Varying a nanobody against uroporphyrin-III C-methyltransferase

The nanobody in this study covers a mostly helical surface of a bacterial uroporphyrin-III C-methyltransferase. The patch combines small alanines and larger nonpolar side chains with a few charged residues, and it takes in both ends of the target chain shown, which may be one domain of the enzyme. All structures and binding outcomes here are computed rather than measured.

Target sequence: MRAQIRIKRVYEDISADDGFRVLVDRLWPRGISKERAKLADWWKDIAPSPELRTWFGHKAERFAEFTEKYRAELSTGTAAPTHMATVAEHLAAGENVTLLYGAKDPAINQAVVLRDWMIGMMDK

Starting nanobody: QLQLVESGGGLVQAGGSMRLSCAASRNSSIVAIGWHRQAPGKQRELVAKIVVIVPKYADSVKGRFTISRDNTKNTVYLQMNSLKVEDTAVYYCAAFSLRLQEYYWGQGTQVTVSS

Predicted starting complex, target first:
């Protein structure tokens, strides 16, 4: 099985297959300590802007527009290139990268958008 | 199959400049691309690479060499300035394909720096 970029809710059990574990929320998720999360890093600067997060409000009807706006932030901001290089180096070493998020909905959250964006940028 | 073709090597006097090119037969899935070199009697070593869009350099070439990428031509360049005799080596283009999770290597191009 080839190394992949995965997403996982930060409250789920840790697996050896998680590889490089990184939190992509701007705010620390409630109810979990750093010791229990076992993060390799916390990339709060790649998370959606506070303004975009507040506007989105986890409303499913806004997710399509949220996706386009967040992709624009990723493409025009300065945080993504260094983090993408880190992801690429772990994948080249055969290690999975797991983007961790706190949101309850596994399909409607920023980590889904970020993973797909990173894959698209690397696989074009 | 990904193919990498180097060009631009040759003989140059110390203090001179030279530009290497590496053309990739396709751009798909290449997340890292760059140059390694192997001097006589030594092991192959990294010279410079671009990972995604971030350039990285060996300490021995920082300030003298510049790597760049032209995505419209699927080509990466190595501009080598202030060349030294110890830069003499075969220079290999190398790329990592994310889709295949494999490294690909060119055939190498000789760079000879005479004093």
């Amino acid at each position: 099985m080839r190394a992949q970029i995965r997403i996982k809710r930060v409250y789920e059990d840790i697996s050896a297959d998680d590889g490089f574990r990184v939190l992509v929320d701007r705010l620390w998720p409630r109810g979990i300590s750093k010791e229990r999360a076992k993060l390799a890093d916390w990339w709060k600067d790649i998370a959606p802007s506070p303004e975009l997060r507040t506007w989105f409000g986890h409303k499913a009807e806004r997710f399509a527009e949220f996706t386009e706006k967040y992709r624009a932030e990723l493409s025009t901001g300065t945080a993504a290139p260094t983090h993408m290089a880190t992801v690429a180096e772990h994948l080249a070493a055969g290690e999975n990268v797991t983007l961790l998020y706190g949101a309850k909905d596994p399909a409607i959250n920023q980590a889904v958008v970020l993973r797909d964006w990173m894959i698209g940028m690397m696989d074009k | 199959q990904l193919q990498l073709v180097e060009s631009g090597g040759g003989l140059v006097q110390a203090g001179g400049s030279m530009r290497l090119s590496c053309a990739a037969s396709r751009n798909s899935s290449i997340v890292a691309i760059g140059w390694h070199r192997q001097a006589p009697g030594k092991q192959r070593e990294l010279v410079a690479k671009i990972v995604v869009i971030v350039p990285k350099y060996a300490d021995s070439v920082k300030g003298r060499f510049t790597i760049s990428r032209d995505n419209t031509k699927n080509t990466v360049y190595l501009q080598m300035n202030s060349l030294k005799v110890e830069d003499t080596a075969v220079y290999y283009c190398a790329a990592f394909s994310l889709r295949l999770q494999e490294y690909y290597w060119g055939q190498g191009t000789q760079v000879t720096v005479s004093s």

Residues are numbered sequentially along each chain, not by an antibody scheme. Each trial mutates the best nanobody so far, called the parent, and is compared with it.

1. When V31→I and Y103→W are introduced into the starting nanobody, predicted binding improves. In CDR1, I31 rests on target A88 and M122, as the valine does. In CDR3, Y103 only grazes target A92, whereas W103 packs against it and forms a hydrogen bond to its backbone. The broad indole ring and its NH plausibly suit that spot, although this trial cannot separate the two mutations. Both are carried forward.

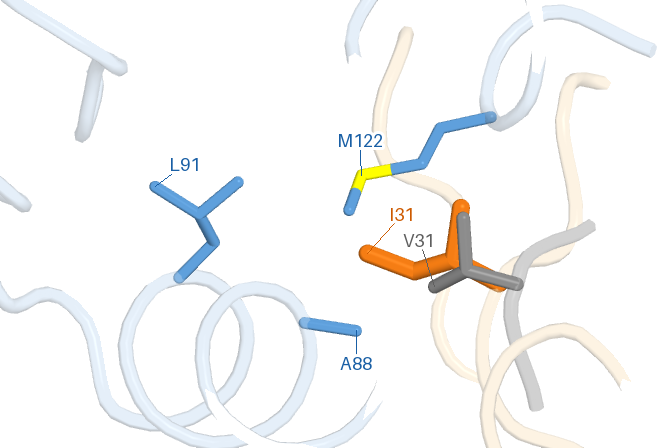
V31→I beside target A88, L91 and M122, with the old side chain gray, the new one orange and target residues blue. These views use one predicted model apiece and draw its polar contacts as dashes; the text follows the consensus of the predictions, so the two can differ.

2. Introduce F96→I and W103→M, and what you get is a steep decline in predicted binding. In the parent, these CDR3 rings share target A92, and F96 also covers target L91. The variant has no reliable pose, so its contacts are unknown. Losing two aromatic surfaces and the indole hydrogen bond is a likely cause. The parent stays.

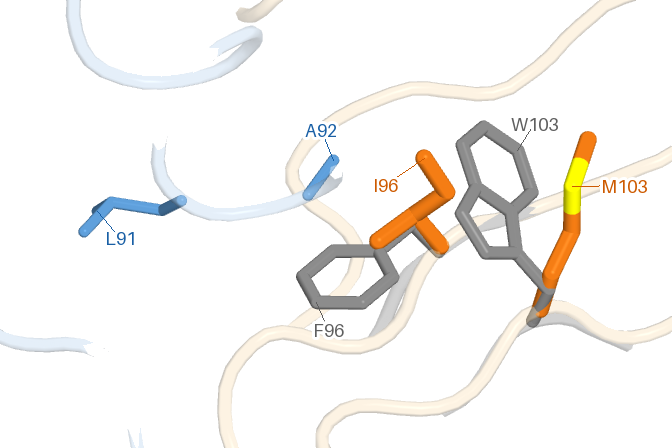
F96→I and W103→M near target L91 and A92, with the variant laid onto the parent's pose.

3. The predicted interface with N27→D and I31→L is far worse than the parent's. Of these CDR1 residues, N27 brushes target K124, while I31 sits against target A88 and M122. An aspartate near a lysine might seem attractive, but the variant cannot be placed with confidence. Either the added charge or leucine's different branching could be responsible, and neither mutation is kept.

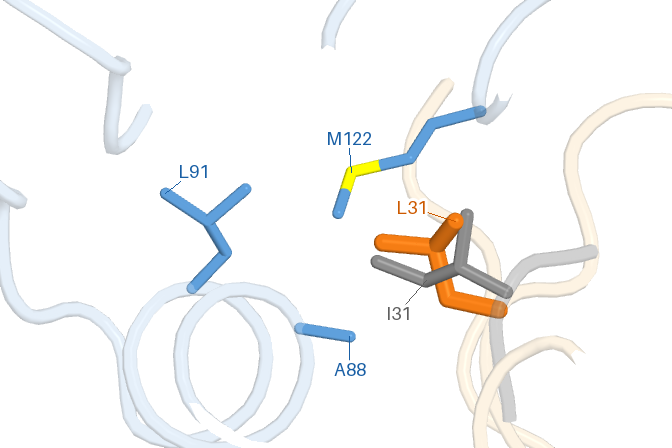
I31→L with target A88, L91 and M122.

4. K56→N — predicted call: far worse. K56, in CDR2, forms a salt bridge with target E89. Asparagine is shorter and neutral, so it cannot preserve that pairing, and no dependable binding mode emerges. The bridge therefore appears important even though binder K49 also pairs with this glutamate in the starting design. The lysine stays.

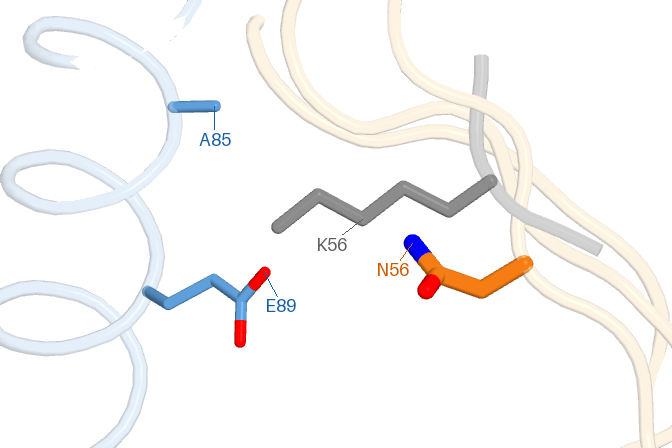
K56→N with target A85 and E89.

5. When F96→V and Q101→I enter the parent's CDR3, modelled binding is greatly weakened. F96 lies on target L91 and A92, while Q101 packs against target R2 and hydrogen-bonds to the backbone of target A3. Valine offers less surface than phenylalanine, and isoleucine's side chain cannot form hydrogen bonds. Either loss might account for the variant's uncertain placement, and both mutations are dropped.

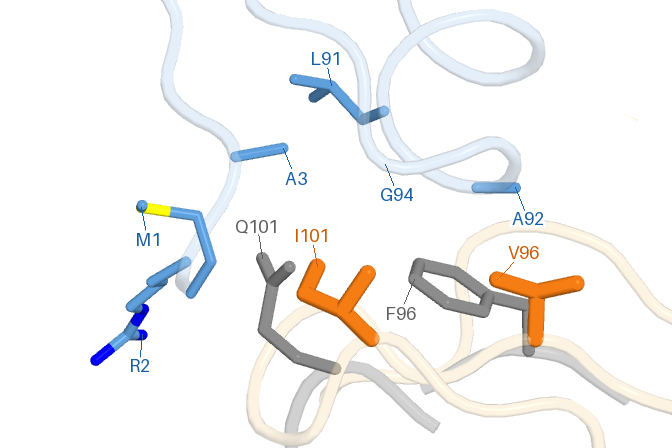
F96→V and Q101→I laid onto the parent's pose, among target M1, R2, A3, L91, A92 and G94.

6. Introduce K56→R and L98→V, and the result is a large fall in expected binding. The parent pairs K56 with target E89 and sets L98, in CDR3, against target L91. Arginine keeps the positive charge but changes its reach and geometry, while valine shortens a nonpolar contact. With two changes and no trustworthy pose, the cause remains open. The parent is retained.

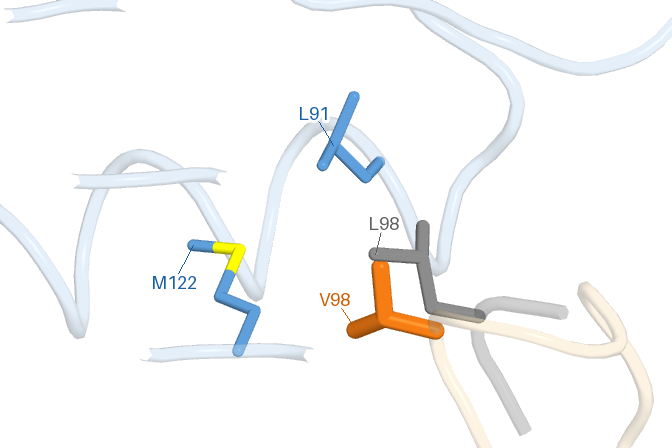
L98→V with target L91 and M122.

7. The computed interface with S29→G is much poorer than the parent's. S29, in CDR1, forms a hydrogen bond with target D123. Glycine removes the hydroxyl and gives the backbone more freedom, so it may both release a contact and loosen the loop. The variant finds no convincing position on the target and is set aside.

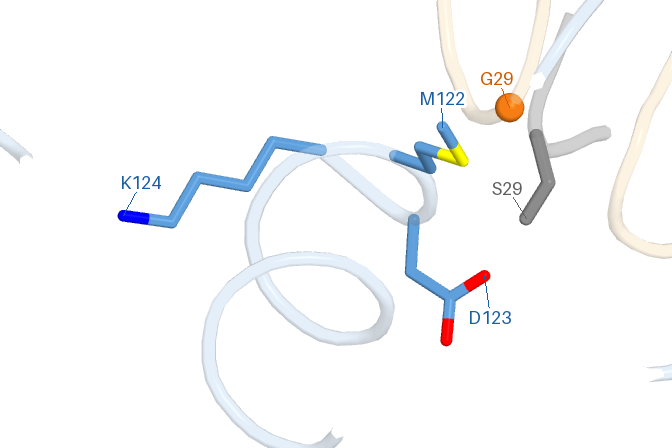
S29→G with target M122, D123 and K124.

8. V51→H and V54→I — predicted call: far worse. Both CDR2 valines lie against a target helix, V51 on its A85, A88 and E89, and V54 on its P81 and A85. Alanines let a partner approach closely, which may leave little room for a polar histidine ring. The variant's pose is unresolved, however, and neither mutation is tested alone. Both valines remain.

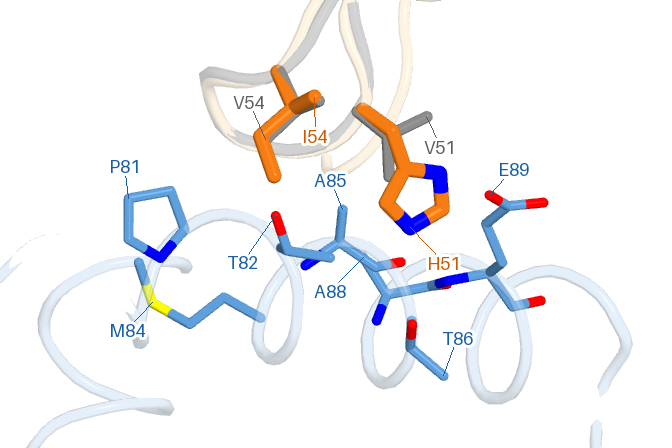
V51→H and V54→I laid onto the parent's pose, beside target P81, T82, M84, A85, T86, A88 and E89.

9. When I31→L is introduced alone, predicted binding is sharply weakened. The parent's packing on target A88 and M122 gives way to an uncertain pose. Leucine matches isoleucine in size but branches one carbon farther from the backbone, so shape seems to matter here. This mutation would suffice to explain trial 3, leaving the effect of N27→D unknown. I31 stays.

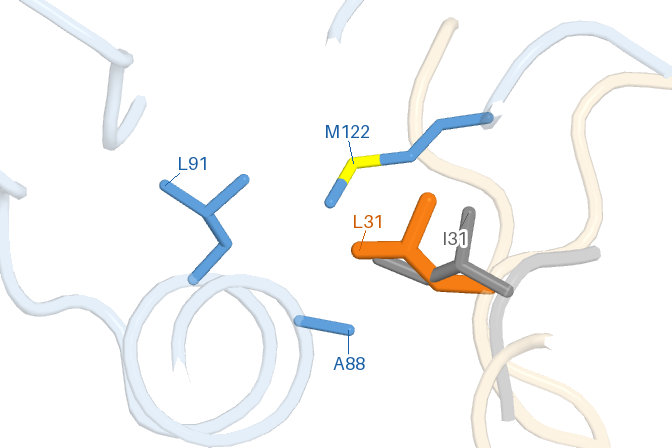
I31→L next to target A88, L91 and M122.

10. Introduce S29→G and K56→T, and you get a severe decline in modelled binding. Together they remove the serine that bonds to target D123 and the charge that pairs with target E89, and no reliable pose results. The glycine is already damaging alone in trial 7, so this says little about threonine itself. Neither is kept.

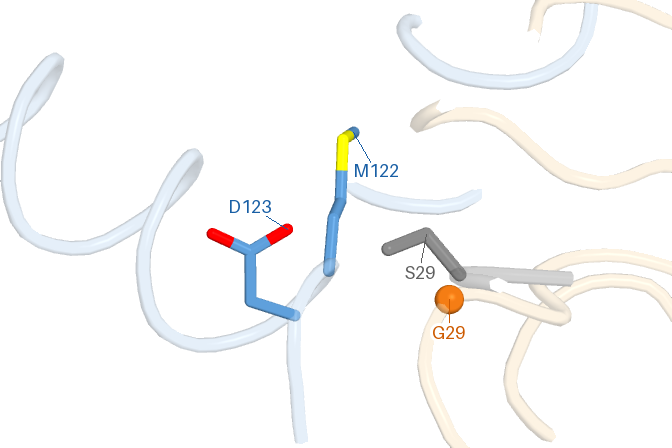
S29→G with target M122 and D123.

11. The predicted interface with V54→I and L98→F is far better than the parent's. I54 keeps the valine's contacts with target P81 and A85. Where L98 meets only target L91, F98 also reaches target I119, M122 and D123, suggesting that its ring fills a largely nonpolar space between two helical stretches. Elsewhere, binder S29 trades its hydrogen bond to target D123 for a backbone-to-backbone bond with target K124, and binder V52 and K56 gain packing on target A85 and E89, respectively. F98 shows the larger change in contacts, but the credit belongs to the pair, and both are carried forward.

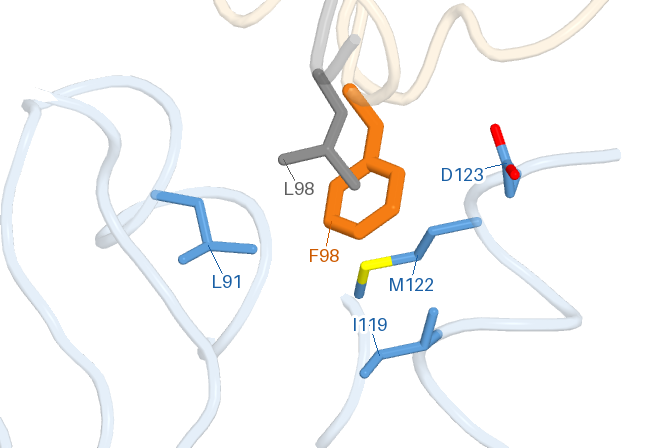
L98→F with target L91, I119, M122 and D123.

12. I31→M — predicted call: far worse. Methionine retains the contacts with target A88 and M122 and adds target L91, so the contacts alone do not explain the loss. Taken with the leucine result, it suggests that this site prefers a compact side chain branched at the beta carbon, next to the backbone. The parent keeps I31.

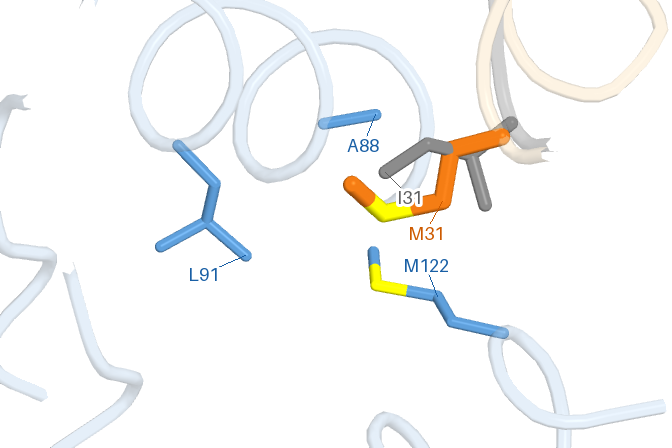
I31→M with target A88, L91 and M122.

13. When S28→L is introduced into CDR1, predicted binding is essentially unchanged. S28 only skims target K124, and L28 makes no lasting contact. Binder S29 regains its hydrogen bond to target D123 and bonds differently to the backbone of target K124. Meanwhile, binder K56 loses its packing on target E89, and binder R99 loses a bond to the backbone of target D123. These shifts may offset one another, and the parent stays.

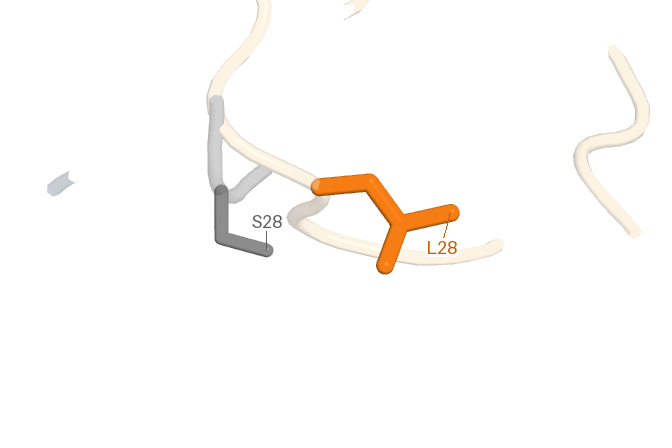
S28→L with the parent laid onto the variant's pose and no target residue near enough to draw.

14. Introduce S29→D and F96→W, and what follows is a decline in predicted binding. The nanobody adopts a different pose. D29 lacks the serine's backbone bond to target K124 and has no stable contact, while W96 lies on target K124 instead of target L91 and A92. Aspartate may be repelled by target D123, or tryptophan may be too bulky for the phenylalanine's place. Neither is carried forward.

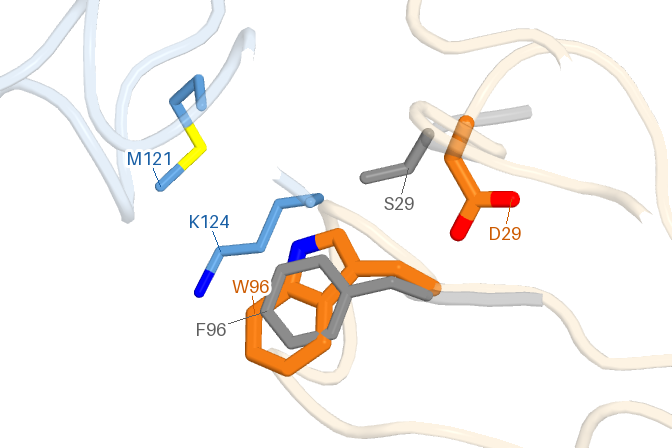
S29→D and F96→W near target M121 and K124, with the parent laid onto the variant's pose.

15. The computed interface with L100→Q is better than the parent's. L100, in CDR3, makes only glancing contact with target R2, and Q100 has no consistent partner, so direct contacts do not explain the gain. A polar side chain may simply suit an exposed loop position better than a hydrophobic one. Q100 is carried forward.

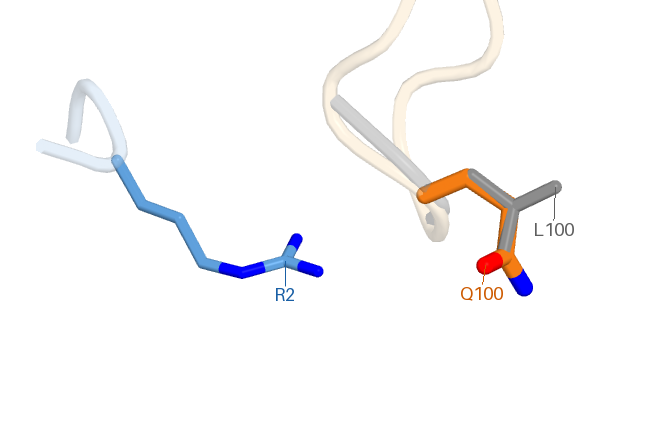
L100→Q with target R2.

16. I31→V — predicted call: about the same. Valine, the starting residue, packs against target A88 and M122 just as isoleucine does. Both are beta-branched, which fits their advantage over leucine and methionine. The result also hints that W103 supplies the gain in trial 1, though the surrounding design has since changed. The parent keeps I31.

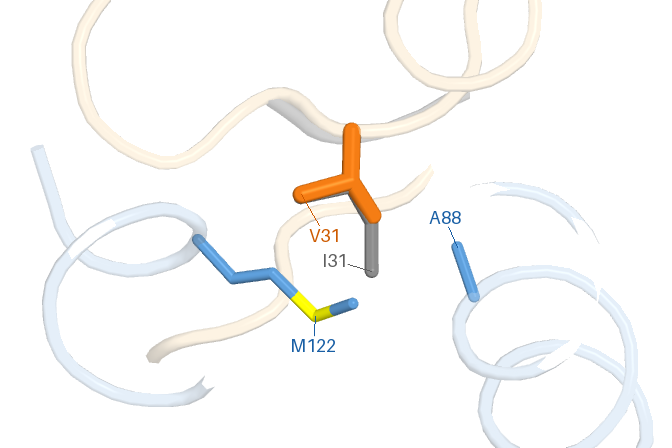
I31→V with target A88 and M122.

The best design overall is the one from trial 15, carrying V31→I, V54→I, L98→F, L100→Q and Y103→W. Its predicted binding is far better than that of the starting nanobody, and its interface is modelled with confidence.

Final nanobody: QLQLVESGGGLVQAGGSMRLSCAASRNSSIIAIGWHRQAPGKQRELVAKIVVIIPKYADSVKGRFTISRDNTKNTVYLQMNSLKVEDTAVYYCAAFSFRQQEWYWGQGTQVTVSS

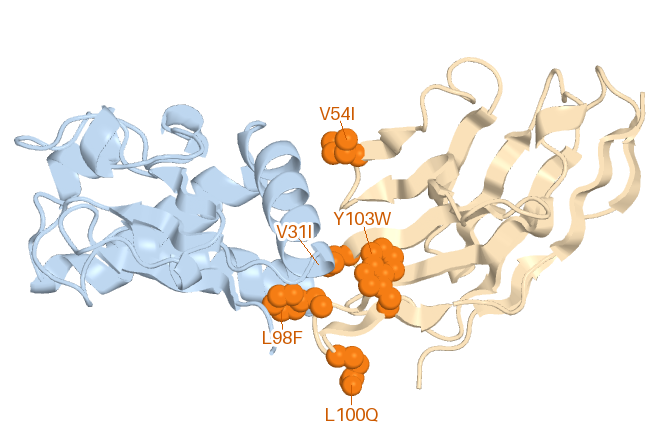
The whole final complex, with the target pale blue, the binder pale orange and side chains that differ from the start as orange spheres.

On this target, the predictions favor aromatic side chains in CDR3. Binder F96 covers target L91 and A92, F98 spans target L91, I119, M122 and D123, and W103 both packs against target A92 and bonds to its backbone. Along the helix from target P81 to E89, they favor compact, beta-branched residues: isoleucine or valine at binder position 31, alongside V51, V52, I53 and I54 in the best design. Binder positions 52 and 53 are never varied, so their preferences are untested.

Polar contacts frame this packing. Binder K49 and K56 form salt bridges with target E89, S29 and R99 hold the target's C-terminal end, and Q101 engages target R2 and A3. Of these binder residues, K56 and S29 have the support of single mutations. At binder position 100, glutamine is favored over leucine despite making no steady contact.

The predictions argue most directly against leucine or methionine at binder position 31, glycine at 29 and asparagine at 56. Every variant that replaces binder F96, V51, Q101 or W103, or shrinks residue 98, also fares worse, but each carries a second mutation, so those cautions are less certain.